# A helical minibinder against a bacterial DUF3253 protein

Target, a bacterial DUF3253 domain-containing protein: MSDAAIREAILAAAVARGADKSLCPSEVARALAPEDWRPLMGRVRREAIALAREGRIEVLRKGRPVDPGAEIRGVIRLRIRP

Starting binder, 70 residues: MSEEQKKLLIELIKLMLVKGEKELEKLEKRVKEELGKDNSIARVIIFIARNSPKISERTASELIKIIKSQ

Co-folded model of the target and the binder:
Amino acid sequence: MSDAAIREAILAAAVARGADKSLCPSEVARALAPEDWRPLMGRVRREAIALAREGRIEVLRKGRPVDPGAEIRGVIRLRIRP
Amino acid sequence: MSEEQKKLLIELIKLMLVKGEKELEKLEKRVKEELGKDNSIARVIIFIARNSPKISERTASELIKIIKSQ
């Protein structure tokens, strides 16, 4: 599964959740590999941060958008940008 | 994705707008068989259909745009 395919999956999932809500990266991983999703978590996180640096989505920490160009540690959520 | 594959996914999205159509189950299965293991967007759409099948018209329009850009 390519990184481009993971990025498209993140975008589709964020769009489907809507701009009023957020999603956990594990929801994308579970959609992509329901029987063995945990190994995808690192790749999903990395690609989500890349999309945020491109301005396509937001990375949230504790409900607040964070600078995607900075070092991001800990649990994140994702949200589509309008 | 081929044009036939795009059409199939778009039809699934349209059925998700109307919620609970009995054809939704048949189309979801066909999408899963023809695209699901090799197409990441199809996998996400199937996951959404199984866990939260009702979507808004705005969401459907945006998903269709993503599919057509493939």
């Amino acid at each position: 599964m390519s990184d481009a395919a993971i990025r498209e999956a993140i975008l589709a999932a964020a769009v489907a959740r809507g701009a009023d809500k957020s999603l956990c990266p594990s929801e994308v991983a579970r959609a992509l590999a329901p029987e063995d999703w945990r190994p995808l978590m690192g790749r999903v996180r990395r690609e989500a941060i890349a999309l945020a640096r491109e301005g396509r989505i937001e990375v949230l920490r504790k409900g607040r958008p964070v600078d995607p160009g900075a070092e991001i540690r800990g649990v994140i959520r994702l949200r589509i940008r309008p | 994705m081929s044009e036939e594959q795009k059409k199939l996914l778009i039809e699934l999205i349209k059925l998700m707008l109307v919620k609970g159509e009995k054809e939704l189950e048949k189309l979801e299965k066909r999408v899963k068989e023809e695209l699901g293991k090799d197409n990441s967007i199809a996998r996400v759409i199937i996951f959404i259909a199984r866990n939260s099948p009702k979507i808004s018209e705005r969401t459907a329009s945006e998903l269709i745009k993503i599919i057509k850009s493939q």

The site centred on a helical, alanine-rich face of the target: A5, A9, A12, A13, V15 and A16, with A31 and L32 alongside. Around it lay charged residues such as E8, D20 and R30, and the strand residue I80. The binder met this surface with helices 3 and 4. All structures and binding effects here are predictions, not measurements, and may be mistaken.

## The C-terminus and the central face

The first mutant was Q70N, at the binder's last residue, where glutamine hydrogen-bonded to target E8. Predicted affinity was about the same, and the starting binder remained the working design. The mutant could not be placed reliably, so the fate of that bond was unknown.

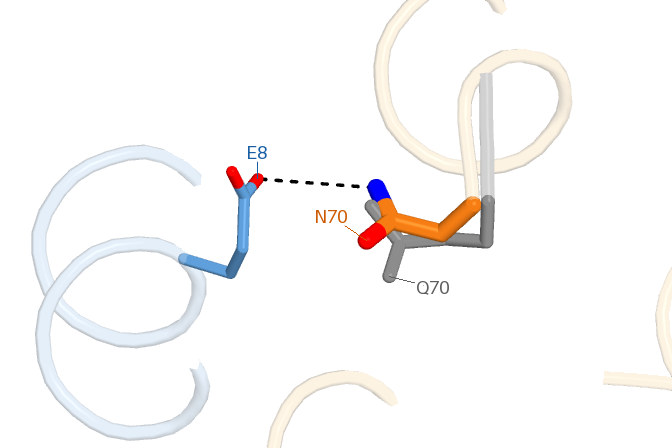
Q70N near target E8, with the old side chain gray, the new one orange and target residues blue. These views use one predicted model apiece and draw its polar contacts as dashes; the discussion ignores those that don't recur across predictions.

V44A and I48A came together on helix 3, where V44 had covered target A9, A12 and A13, and I48 had rested on A16. The pair underperformed in silico and was dropped. No dependable binding geometry emerged. Alanines facing alanines probably left too little buried surface, though the mutations were not separated.

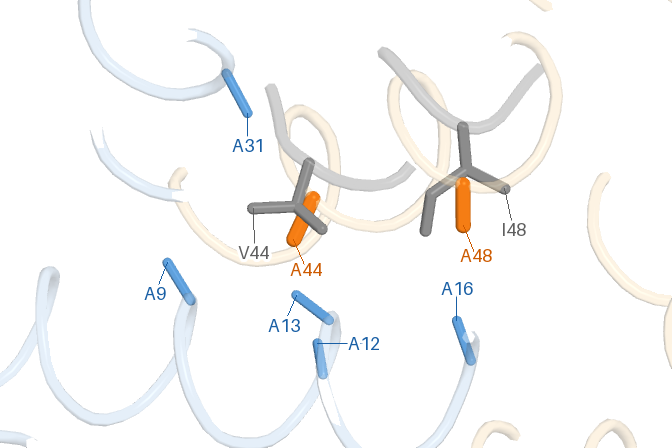
V44A and I48A opposite target A9, A12, A13, A16 and A31.

## The two ends of the site

E62R reversed the charge of a helix 4 residue that lay against target V15. Predicted affinity was much higher, and this became the working design. R62 formed a salt bridge with target D20, and the binder settled differently. Its L9, I66 and I67 reached target A12, I80 and V15, respectively, while T59 left A16 and L63 left A12 and V15. Replacing a like charge with an opposite one near D20 likely favored this arrangement.

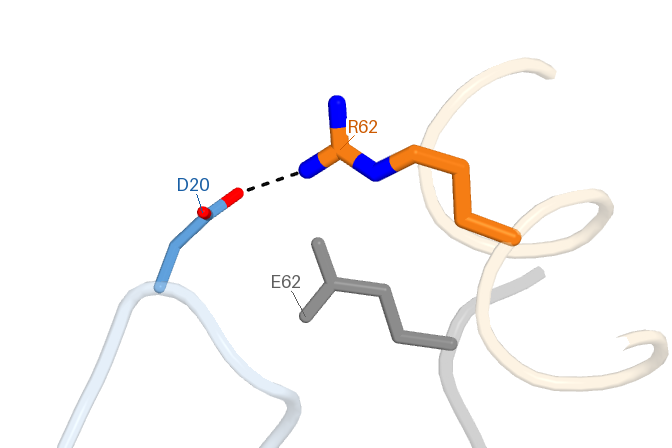
E62R and target D20, with the old binder superposed on the new pose.

On helix 3, S40A removed a hydroxyl from a residue that touched target A5 and hydrogen-bonded to its backbone. The mutation was predicted to strengthen binding and was kept. A40 still touched A5 without the hydrogen bond, and binder I41 gained target A12. A small nonpolar group may suit this spot better than a hydroxyl, which must shed water to bind.

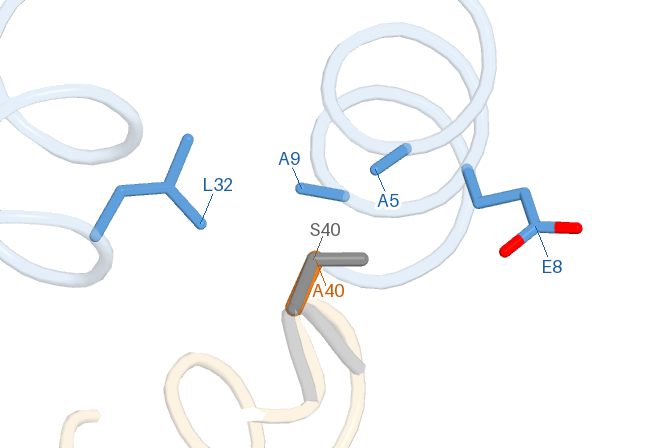
S40A among target A5, E8, A9 and L32.

A40Q then put a longer, polar side chain in that contact with target A5. It underperformed badly in silico, so alanine stayed. Q40 reached target M1, A5 and L32, and binder I48 regained A16, but I41, I66 and Q70 lost their contacts with target A12, A19 and V15, respectively. The bulk probably kept the helix from seating closely.

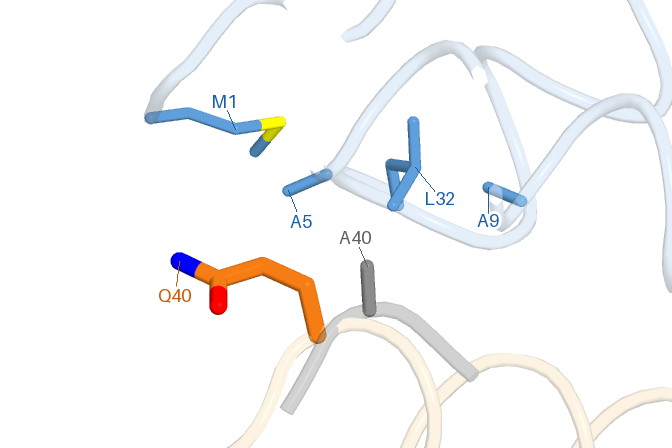
A40Q with target M1, A5, A9 and L32.

## The hydrophobic surface and its margins

M1W and I67Y introduced aromatics near both ends of the binder, where M1 had touched target L11 and I67 had touched V15. Predicted affinity was far lower, and neither was kept. The modelled placement was too uncertain to show contacts. Crowding by either ring was possible but unproven.

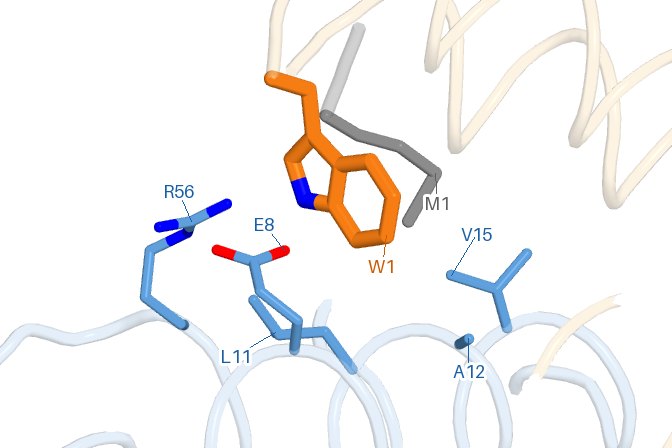
M1W with target E8, L11, A12, V15 and R56.

The next mutant combined L12F and F47Y. Binder L12, on helix 1, only grazed target A16, while F47 lay against target R30 and A31. Together they were predicted to weaken binding greatly and were set aside. F12 now rested on A16 and Y47 also reached target E27, but binder I66 and Q70 let go of A19 and V15. The added bulk may have disturbed the fit, though neither mutation could be blamed alone.

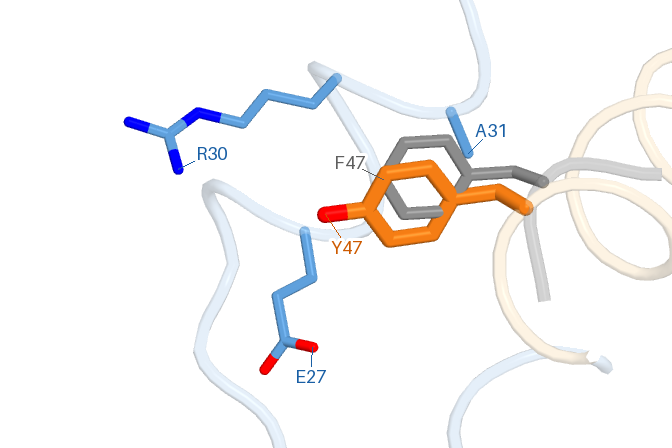
F47Y beside target E27, R30 and A31.

L12F was also paired with I41L, replacing both the glancing contact with target A16 and an isoleucine that lay against target E8 and A12. This mutant strongly underperformed in silico, leaving the working design unchanged. F12 again met A16, while L41 only brushed E8 and A12. L12F was a suspect common to both mutants, but was never tested singly, and leucine's looser fit could also have mattered.

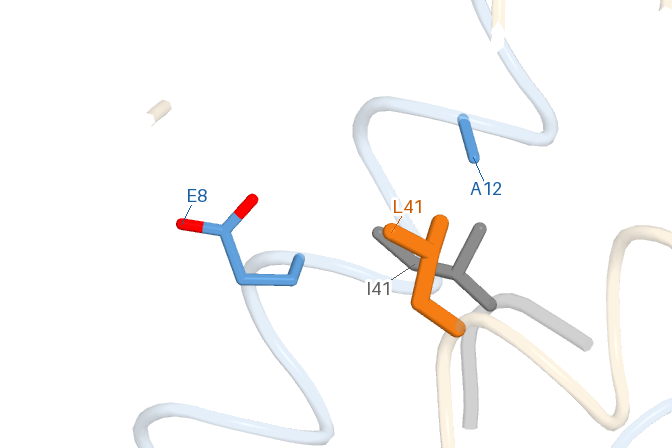
I41L opposite target E8 and A12.

T59A trimmed a helix 4 residue that by now had no persistent contact with the target. Predicted affinity was sharply lower, and threonine stayed. A59 made no lasting contact either. Elsewhere the contacts changed as they had with A40Q, but nothing at the interface explained why.

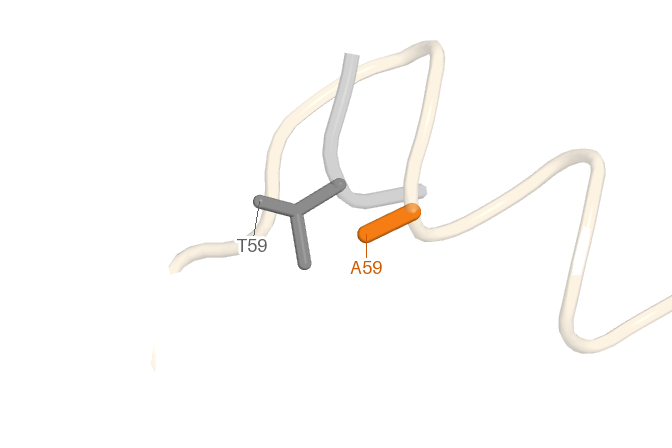
T59A, with no target residue near enough to draw.

## Around target A31 and L32

F47D exchanged the ring lying on target R30 and A31 for a short acid. It was predicted to weaken binding severely and was discarded. D47 touched only A31 and formed no salt bridge with R30. The binder moved, breaking the pairing of its R62 with target D20. The ring's broad nonpolar surface may have helped hold the binder where that bridge could form.

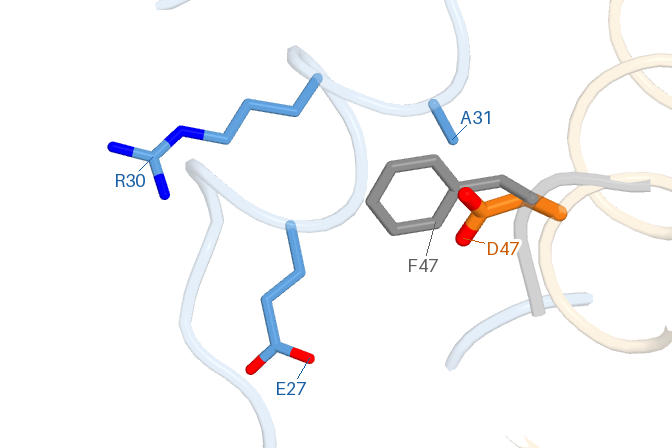
F47D near target E27, R30 and A31.

R43Q neutralized a binder residue that leaned on target L32 and hydrogen-bonded to its backbone. Predicted affinity hardly changed, and the mutation was not adopted. Q43 preserved both interactions, suggesting that a long hydrogen-bond donor sufficed without a charge.

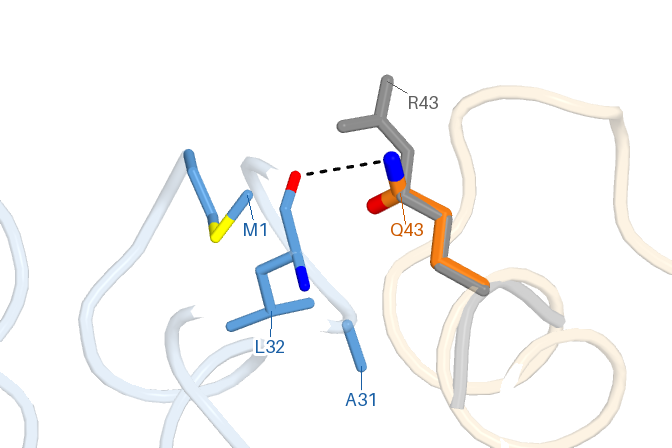
R43Q with target M1, A31 and L32.

K14L and R43K followed, changing a helix 1 lysine with no regular target contact and the same arginine at target L32. This mutant outperformed the working design in silico and replaced it. K43 kept both interactions with L32, L14 made no lasting contact, and binder I66 gained target V15. These contacts did not reveal which mutation helped.

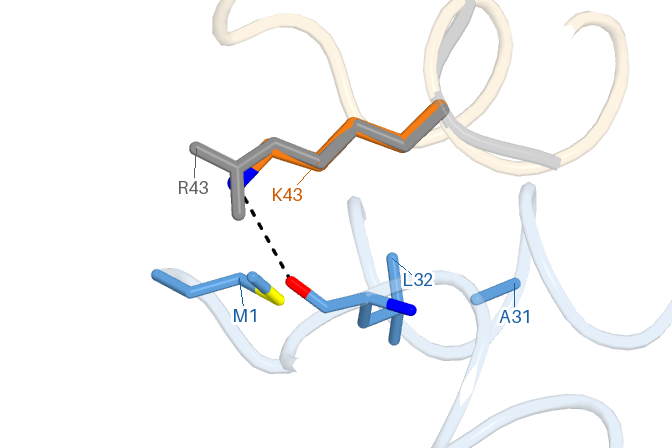
R43K with target M1, A31 and L32.

## Helix 4 and its surroundings

Q70N was tried again, with the binder's glutamine now resting on target V15. Predicted affinity was lower, so Q70 remained. N70 still touched V15; the shorter side chain may have covered it less well. The earlier neutral result had come from a differently seated binder.

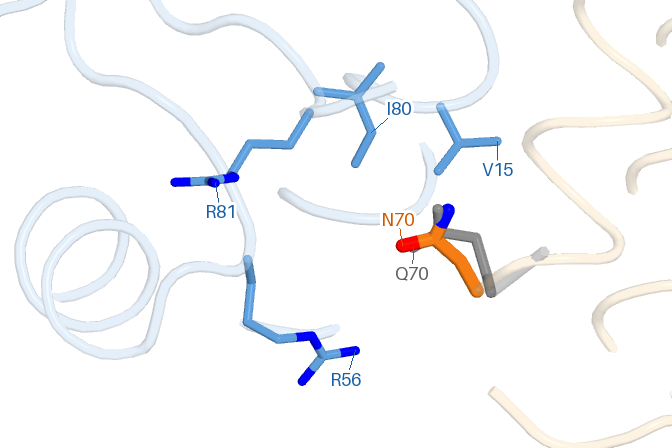
Q70N among target V15, R56, I80 and R81.

R62V put a short hydrophobic residue in place of the arginine paired with target D20. It fell far short of the working design in silico and was rejected. No trustworthy pose was obtained, but valine cannot form a salt bridge, so the result fitted the idea that this charge pair anchored the binder.

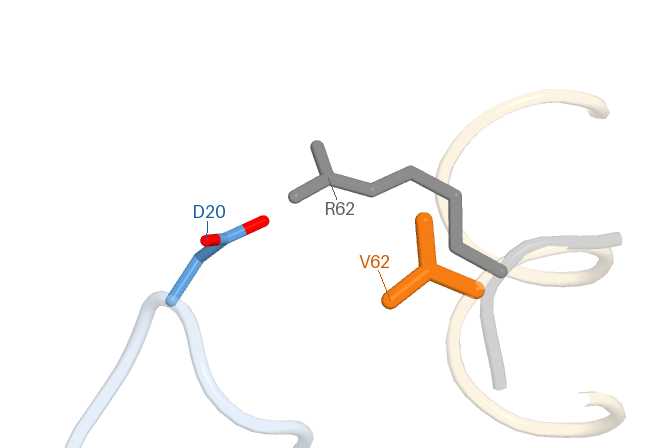
R62V and target D20, with the mutant superposed on the earlier design's pose.

G20P and I66M changed a binder loop glycine with no stable target contact and an isoleucine touching target V15 and I80. The pair was predicted to strengthen binding and was carried forward. P20 made no lasting contact, M66 retained only I80, and binder L9 left target A12. Proline may have stiffened the loop, or methionine may have fitted I80 better; the contacts did not explain the gain.

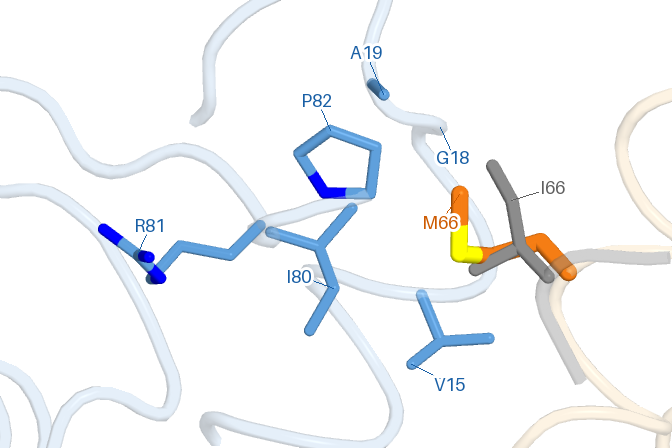
I66M among target V15, G18, A19, I80, R81 and P82.

## The ring beside target R30

F47Q replaced the phenylalanine on target R30 and A31 with a neutral, polar residue. Predicted affinity was much lower, and F47 stayed. Q47 retained only A31, and the binder again moved, losing the R62 bridge to target D20, along with L63 on target A16 and M66 on I80. Since a neutral residue behaved like aspartate, loss of the ring was the likelier cause in both mutants.

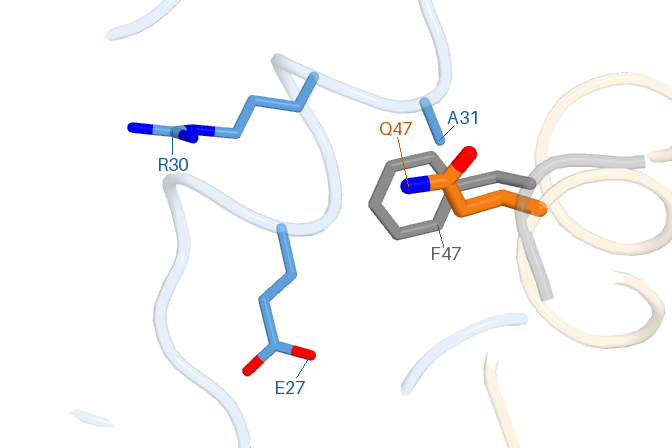
F47Q near target E27, R30 and A31.

## What the target favors

The best design carried K14L, G20P, S40A, R43K, E62R and I66M. Its predicted affinity was far higher than the starting binder's, and its interface was modelled with confidence.

Final binder: MSEEQKKLLIELILLMLVKPEKELEKLEKRVKEELGKDNAIAKVIIFIARNSPKISERTASRLIKMIKSQ

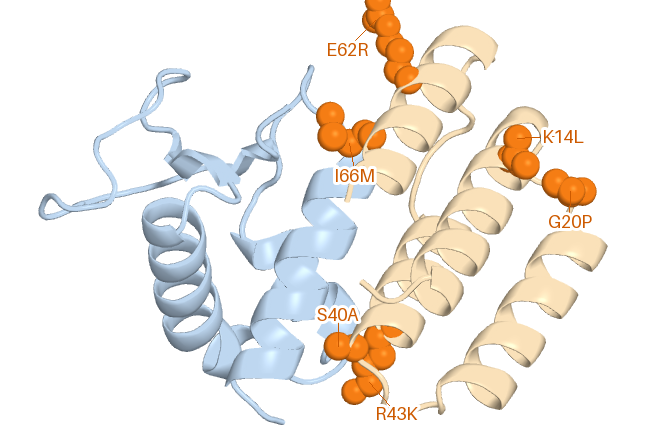
The final complex, with the target pale blue, the binder pale orange and side chains that differ from the start as orange spheres.

The predictions favored a close hydrophobic fit held by a salt bridge. On binder helix 4, that meant arginine at 62 for target D20, with L63 on target A16, M66 on I80, and I67 and Q70 on V15. On helix 3, it meant a small alanine at 40 against target A5, I41 beside E8, and V44 over A9, A12 and A13. Position 43 accepted a long hydrogen-bond donor to the backbone of target L32, and phenylalanine was preferred at 47 against R30 and A31.

The predictions argued against acid or valine at binder position 62, glutamine at 40, aspartate or glutamine at 47, and trimming 44 and 48 together. They also favored keeping T59 and, once it faced target V15, Q70. Every mutant that introduced a new or larger aromatic had much lower predicted affinity, although each carried two mutations. Touching more of the target was not enough to improve a design.